Q: The target is a PRC-barrel domain-containing protein from a Halanaerobiaceae bacterium: MLPDDLIGKEVVDLLGKKLGLVKKENIIIEAGSGRVESIIINNDNNKYIIPCNGIRHIGSIVVLIDNAVNFRV

The starting binder is a nanobody, numbered sequentially along its chain: QVQLVESGGGLVQAGASLRLSCAASGSLDSADFSLEGWYRQAPGKQRELVAAIIDEDGSTNYADSVKGRFTISRDRAKNMVYLQMNSLKPEDTAVYYCNFIRLRGGSVNNSWGQGTQVTVSS

Structure prediction before any mutation:
Amino acid sequence: MLPDDLIGKEVVDLLGKKLGLVKKENIIIEAGSGRVESIIINNDNNKYIIPCNGIRHIGSIVVLIDNAVNFRV
Amino acid sequence: QVQLVESGGGLVQAGASLRLSCAASGSLDSADFSLEGWYRQAPGKQRELVAAIIDEDGSTNYADSVKGRFTISRDRAKNMVYLQMNSLKPEDTAVYYCNFIRLRGGSVNNSWGQGTQVTVSS
């Protein structure tokens, strides 16, 4: 997946937790390829690192991920 | 506000089939995003995804443990979501919950049913 596939979309987990909109600065790029490696989001004093394989679906306005607790650091 | 009612649970032998139904009612206006599906919870365990449909494109998601055995489907006209469960195993024993996660105008509405018990004996 590419950064433009994610930017501006709301991150929501399988339990309905809304983590926030994806901004360009939230995206970690795999060196050399330009593909997304992970998304880093801060929400409610928690930091979440969501790898590409944690993404279940990319919709028109939503990025659906596995349960957010799985990505909390 | 959406209301969900599950039915079709019961006690069956290993290898049997069951079909769960979820009837949705209430404020079913168009959503910007909708995830409609089934979760299950066994005693002492966390609630886990079983199967879901993403309304936008009809794509499906299954837990690895049920792939090839369970099939999710829906009837939009009747506001029904179904889970066909084949080749049932004792480890499928749980309370099964219907769940709708809907995003509209930036707000998430997360609706759960009351659950239906599925018990699979060896």

A: All structures and binding outcomes here come from computation rather than measurement.

Q: Is I54W/E56L/G106E an upgrade?

A: No, a large predicted downgrade. In the starting binder's CDR2, Ile54 rests against target His57 and Leu64, while Glu56 hydrogen-bonds to target Ser60. In CDR3, the Gly106 backbone bonds to target Lys18. The variant cannot be placed reliably. Leucine cannot make glutamate's side-chain bonds and tryptophan may crowd the site, but the effects are inseparable.

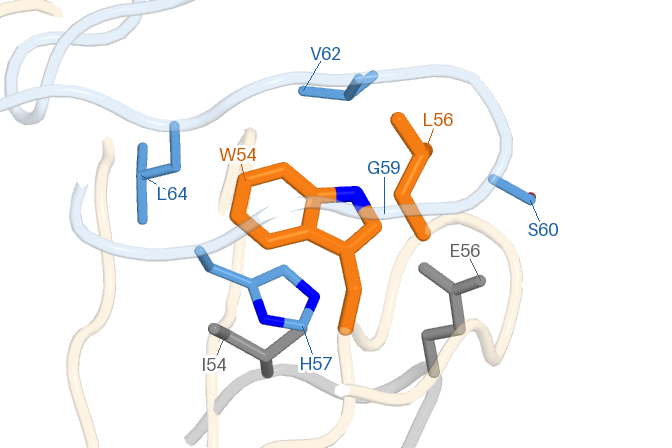
I54W and E56L near target His57, Ser60 and Leu64, with old side chains gray, new ones orange and target residues blue. Dashes in these pictures mark polar contacts in a single prediction; the description keeps to bonds found in a majority of the models.

Q: Rank I54A/S107R/N110K against the incumbent, still the starting design: which binds more strongly?

A: Neither; they look equivalent in the predictions. Binder Ala54 keeps target His57 but no longer reaches Leu64. In CDR3, Arg107 makes no lasting contact, and Lys110 trades asparagine's bond to the target Leu15 backbone for contact with Gly16. New bonds from binder Glu56 and Ser59 to target His57 may compensate. The incumbent stays.

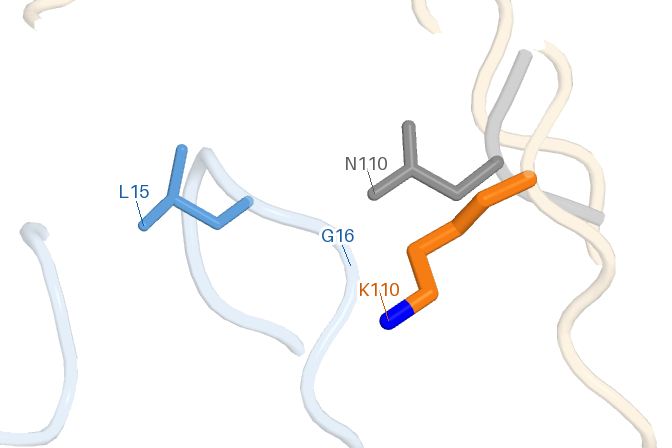
N110K beside target Leu15 and Gly16.

Q: Summarise the binding consequence of I54Q/D57L/I101A.

A: Greatly reduced predicted binding, with no dependable pose. Binder Ile101, in CDR3, covers the target loop of Leu14, Leu15 and Gly16, and alanine would leave much of that greasy surface bare. Glutamine also makes binder position 54 polar, while Asp57 in CDR2 only grazes target His57. Any of the swaps could contribute.

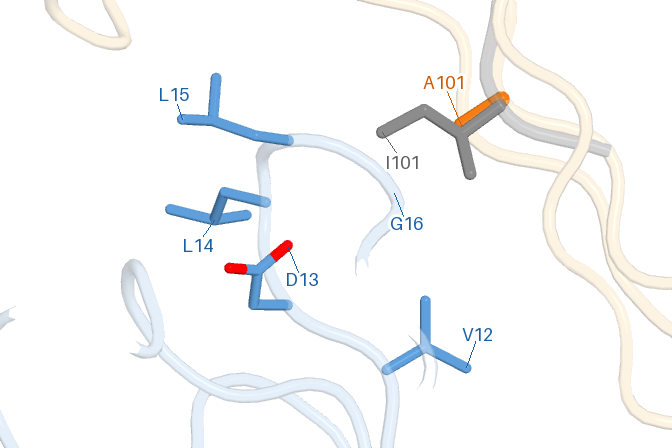
I101A laid onto the earlier design's pose, near target Leu14, Leu15 and Gly16.

Q: Is the L103R/S107E variant a stronger binder?

A: No, it is predicted to be much weaker. In the incumbent's CDR3, Leu103 lies against target Ile61 and Ser107 brushes target Lys18. Both become charged, and no trustworthy complex emerges, so there are no new contacts to explain the loss.

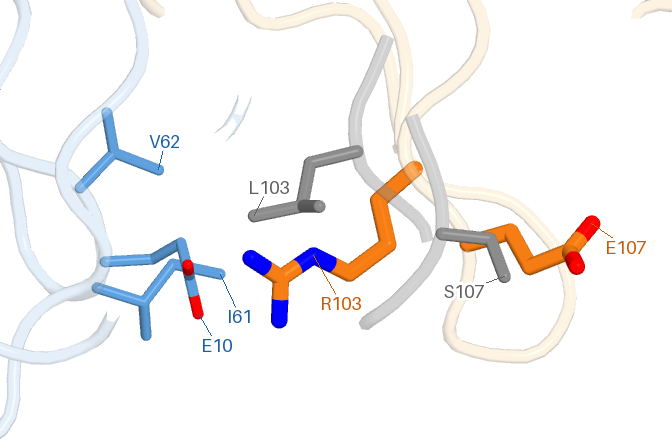
L103R and S107E laid onto the earlier design's pose, near target Glu10, Ile61 and Val62.

Q: True or false: with F33P/D57S/S107A, the binder no longer binds as well as the incumbent.

A: True, it is expected to bind far less well, and its placement is uncertain. Binder Phe33, in CDR1, covers Val62 and Leu64 on a target strand. Proline removes the aromatic ring and constrains the backbone, making it the likeliest suspect, since binder Asp57 and Ser107 touch the target only lightly.

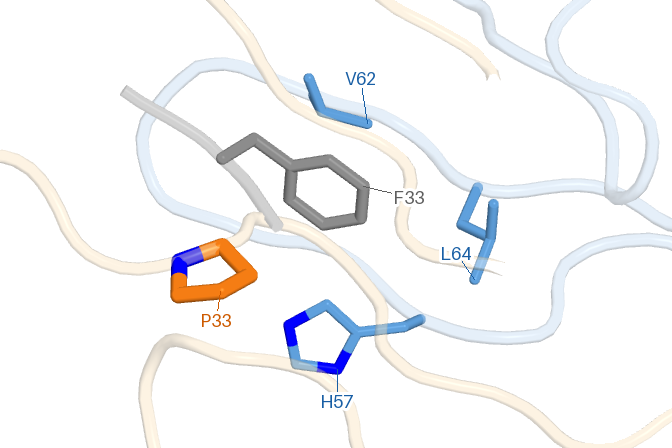
F33P laid onto the earlier design's pose, near target His57, Val62 and Leu64.

Q: How would L35M/D55L/I101M change the binder's engagement with the target?

A: It leaves predicted engagement about unchanged. Binder Met101 covers the same target loop as isoleucine. In CDR1, Met35 only skims target Leu14 and Leu64, where leucine sat firmly against Leu64, and CDR2 position 55 stays out of contact. Binder Ser59 and Asn61 pick up target His57 and Arg56, respectively, without a net benefit. Nothing carries forward.

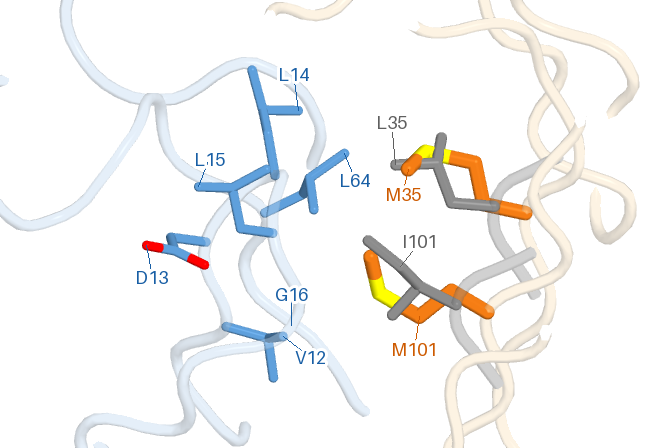
I101M and L35M near target Leu14, Leu15, Gly16 and Leu64.

Q: Is I101M/N109T an upgrade?

A: Yes, a predicted upgrade, and it becomes the incumbent. Binder Met101 again lies over target Leu14, Leu15 and Gly16, while CDR3 position 109 has no stable contact as either residue. Binder Glu56 gains a bond to target His57, and binder Asn61 settles against target Arg56. Flexible methionine may suit the loop, but the previous step includes it without gain, so credit remains uncertain.

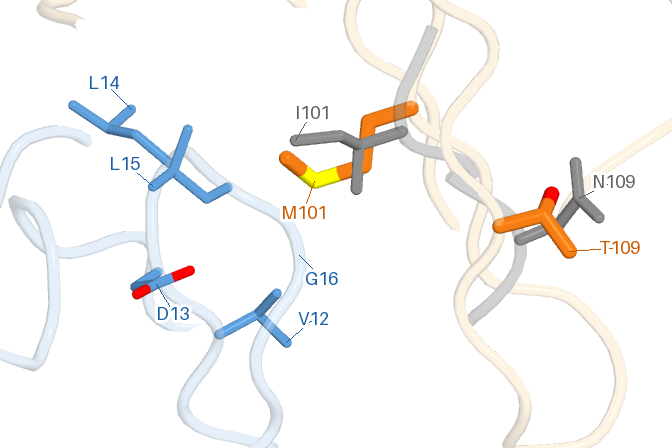
I101M and N109T, with target Leu14, Leu15 and Gly16.

Q: Rank D32Y/D57F/N61T against the new incumbent.

A: The incumbent is predicted to bind far more strongly. In CDR2, Asn61 nestles against target Arg56 and bonds to both its backbone and side chain; threonine keeps only the side-chain bond. Binder Tyr32, in CDR1, retains target Ile61, and binder Phe57 merely grazes His57. The looser hold on Arg56 may matter, though with CDR3 gaining hydrophobic contacts, it hardly explains so large a drop.

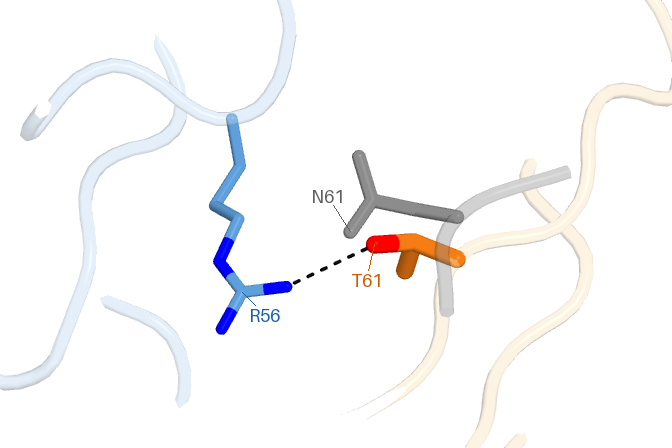
N61T beside target Arg56.

Q: Summarise the binding consequence of L103I/S107T/V108I.

A: Essentially unaltered predicted binding, so the incumbent stands. Binder Ile108 keeps valine's contacts with target Gly16 and Lys18 and adds Val12. Binder Ile103 touches only lightly, as leucine does, and Thr107 drifts off the target. Binder Phe33 exchanges target Leu64 for Ile61. These conservative CDR3 swaps seem merely to redistribute the packing.

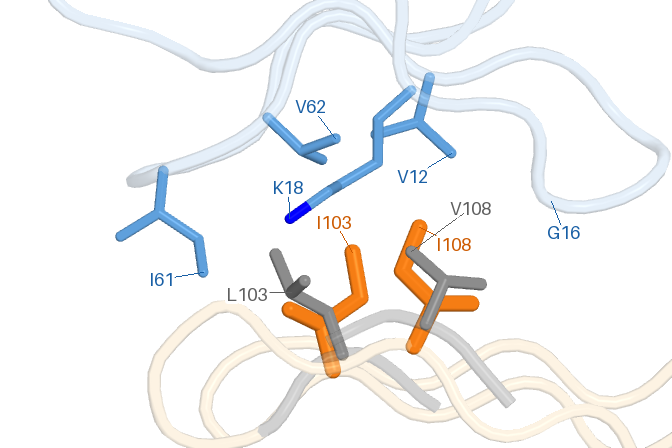
V108I and L103I near target Val12, Gly16, Lys18 and Ile61.

Q: Is the T60L/M101L/L103I variant a stronger binder?

A: No, it is modelled as binding about as well, and is set aside. Binder Leu101 retains target Gly16 but loses methionine's hold on Leu14 and Leu15. Binder Ile103 now leans on target Val12, perhaps offsetting that. CDR2 position 60 stays clear of the target either way.

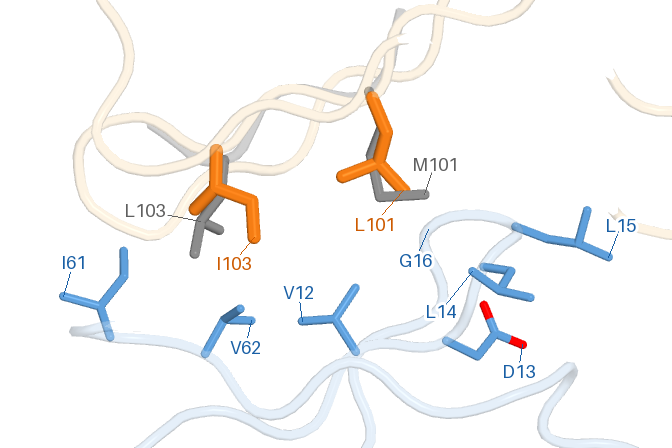
M101L and L103I near target Val12, Leu14, Leu15 and Gly16.

Q: True or false: with F33Y/E56T/G106S, the binder no longer binds as well as the incumbent.

A: True, predicted binding falls sharply and no convincing arrangement is found. Tyrosine brings a hydroxyl to binder position 33, near hydrophobic target Val62 and Leu64. Threonine may be too short to preserve binder Glu56's bonds to target His57 and Ser60. Serine could restrict the backbone where binder Gly106 meets target Lys18. None is tested alone.

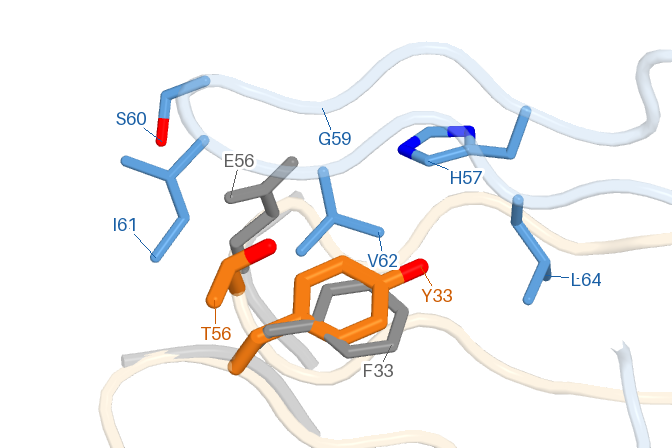
F33Y and E56T near target His57, Ser60, Val62 and Leu64.

Q: How would L35M/E36L/L103R change engagement?

A: It strengthens predicted engagement and becomes the incumbent. Where leucine made only glancing contacts, binder Arg103 forms a salt bridge with target Glu10 and lies against Ile61. Binder Met35 keeps target Leu64, and its CDR1 neighbour Leu36 stays off the target. The salt bridge is a plausible cause, but L103R also appears in the much weaker L103R/S107E variant, so context evidently matters.

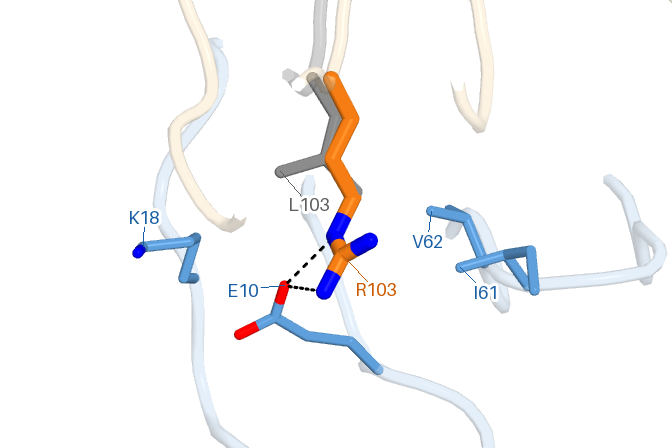
L103R near target Glu10, Lys18, Ile61 and Val62.

Q: Is I54A/V108S/N110I an upgrade?

A: No, a steep predicted downgrade, without a credible pose. Binder Val108 now sits against target Val12, Gly16 and Lys18, and serine offers less hydrophobic surface. Isoleucine cannot supply the side-chain bonding of binder Asn110, which meets the target Leu15 backbone. Since I54A and the loss of that bond are tolerated in an earlier step, suspicion leans toward V108S.

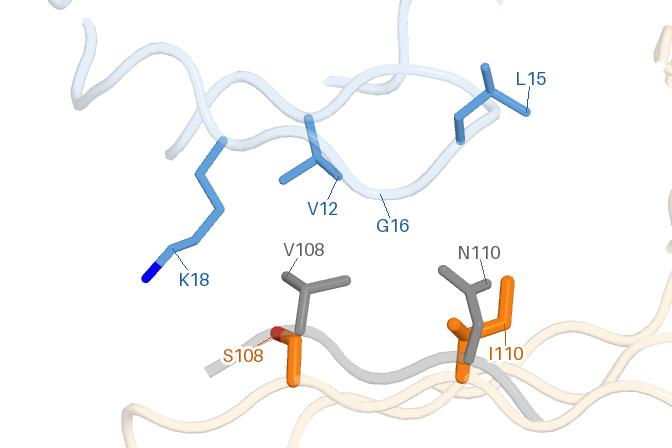
V108S and N110I laid onto the earlier design's pose, near target Val12, Leu15, Gly16 and Lys18.

Q: Rank D57Y/N61D/R103I against the incumbent.

A: The incumbent is expected to bind more strongly. Binder Ile103 contacts target Val12, Ile61 and Val62 but gives up the salt bridge to Glu10. Binder Asp61 gains one with target Arg56, while Tyr57 only skims His57. Binder Ser59 and Met101 also let go of target His57 and Leu15, respectively. The result fits a useful role for Arg103 without isolating it.

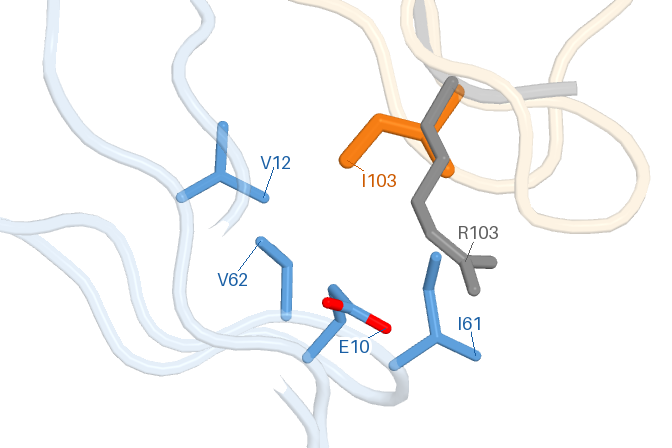
R103I near target Glu10, Val12, Ile61 and Val62.

Q: Summarise the binding consequence of F33L/M35L/V108A.

A: Strongly reduced predicted binding, with the binder's position unresolved. M35L restores the starting residue, which already reaches target Leu64. The other swaps shrink binder Phe33, over target Val62 and Leu64, and binder Val108, over target Val12, Gly16 and Lys18. Thinning both hydrophobic patches probably costs too much.

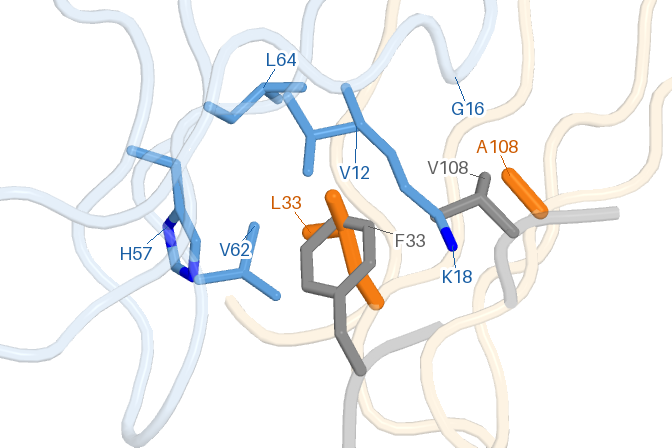
F33L and V108A near target Val12, Lys18, Val62 and Leu64.

Q: Is the E56D/D57R/N110I variant a stronger binder?

A: No, it is predicted to be far weaker. Binder Asp56 keeps glutamate's charge but loses its bonds to target Ser60, suggesting that reach matters. Binder Arg57 touches target Gly59 yet brings a positive charge near target Lys9, where repulsion is likely. Binder Ile110 rests against target Leu15 without the backbone bond.

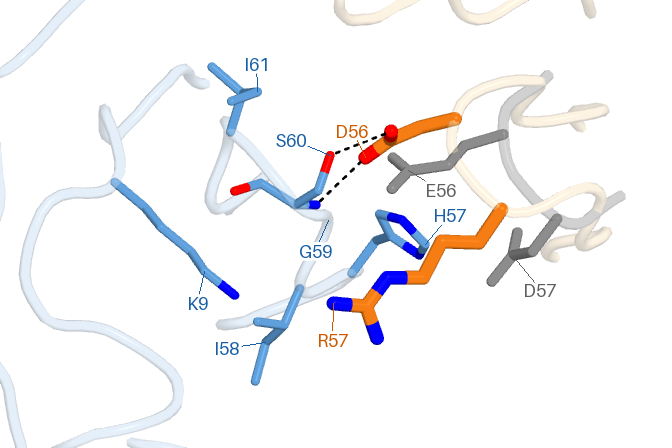
E56D and D57R near target Lys9, His57, Gly59 and Ser60.

Q: True or false: with S30G/S59A/S107E, the binder no longer binds as well as the incumbent.

A: False; it is predicted to bind better, and takes over as incumbent. In CDR2, Ala59 loses serine's hydrogen bond to target His57, but binder Asp57 gains one. CDR1 position 30 stays out of contact. Binder Glu107 could complement target Lys18's charge, but it only brushes that residue and also occurs in the much weaker L103R/S107E variant. The contacts do not clearly explain the gain.

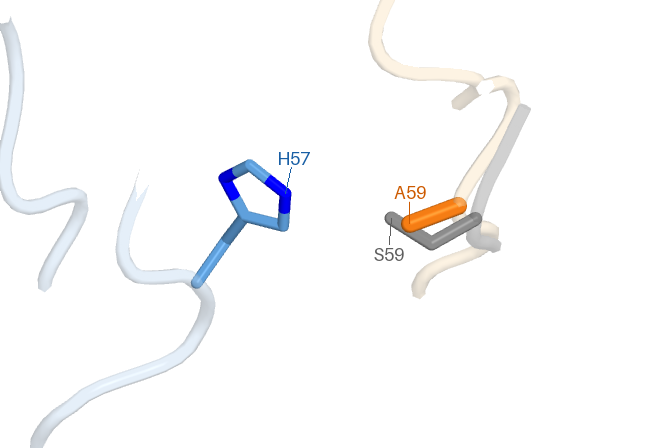
S59A beside target His57.

Q: How would D57T/V108E change engagement?

A: It greatly weakens predicted engagement, and no reliable complex forms in the model. Threonine may disrupt binder Asp57's new bond to target His57. Glutamate at binder position 108 might pair with target Lys18, but it also puts a charge against Val12 and Gly16, where valine fits. Either swap could be responsible.

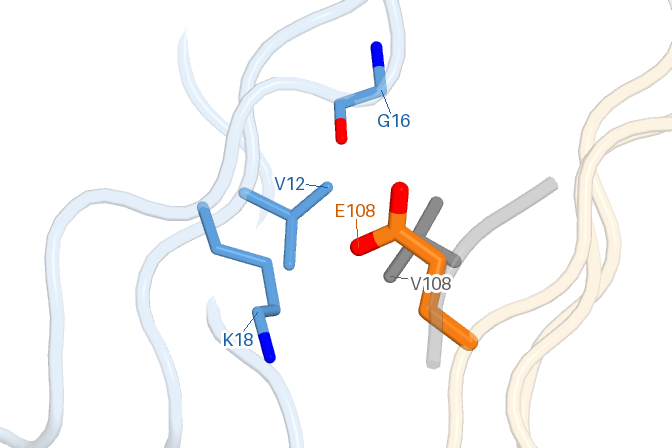
V108E near target Val12, Gly16 and Lys18.

Q: Which design comes out best?

A: The one carrying S30G/L35M/E36L/S59A/I101M/L103R/S107E/N109T. It is predicted to bind far better than the start, with a confidently modelled interface.

Its sequence is: QVQLVESGGGLVQAGASLRLSCAASGSLDGADFSMLGWYRQAPGKQRELVAAIIDEDGATNYADSVKGRFTISRDRAKNMVYLQMNSLKPEDTAVYYCNFMRRRGGEVTNSWGQGTQVTVSS

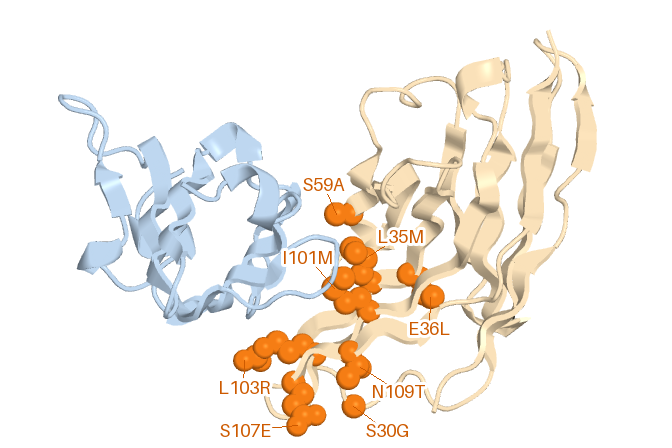
The whole final complex, with the target pale blue, the binder pale orange and side chains that differ from the start as orange spheres.

Q: What does this target want from a binder?

A: The predictions favor hydrophobic cover on two patches. At one, binder Phe33 and Met35 meet target Val62 and Leu64, with leucine also workable at 35. At the other, binder Met101 and Val108 cover the target's Leu14 to Gly16 loop, Val12 and Lys18, supported by framework Tyr39 and Leu49. Isoleucine or leucine can serve at 101, and isoleucine at 108.

Around these patches, they favor polar groups with the right reach: binder Glu56 to target Ser60, Asp57 to His57, Asn61 to Arg56 and, in this background, Arg103 to Glu10. Binder Gly106 bonds to target Lys18 through its backbone, and binder Asn110 to the target Leu15 backbone.

They disfavor replacing binder Phe33, Glu56 or Gly106, putting alanine at 101, making 108 small or polar, and placing positive charge near target Lys9. Because every step combines swaps, these preferences are inferences, and each may depend on the rest of the binder.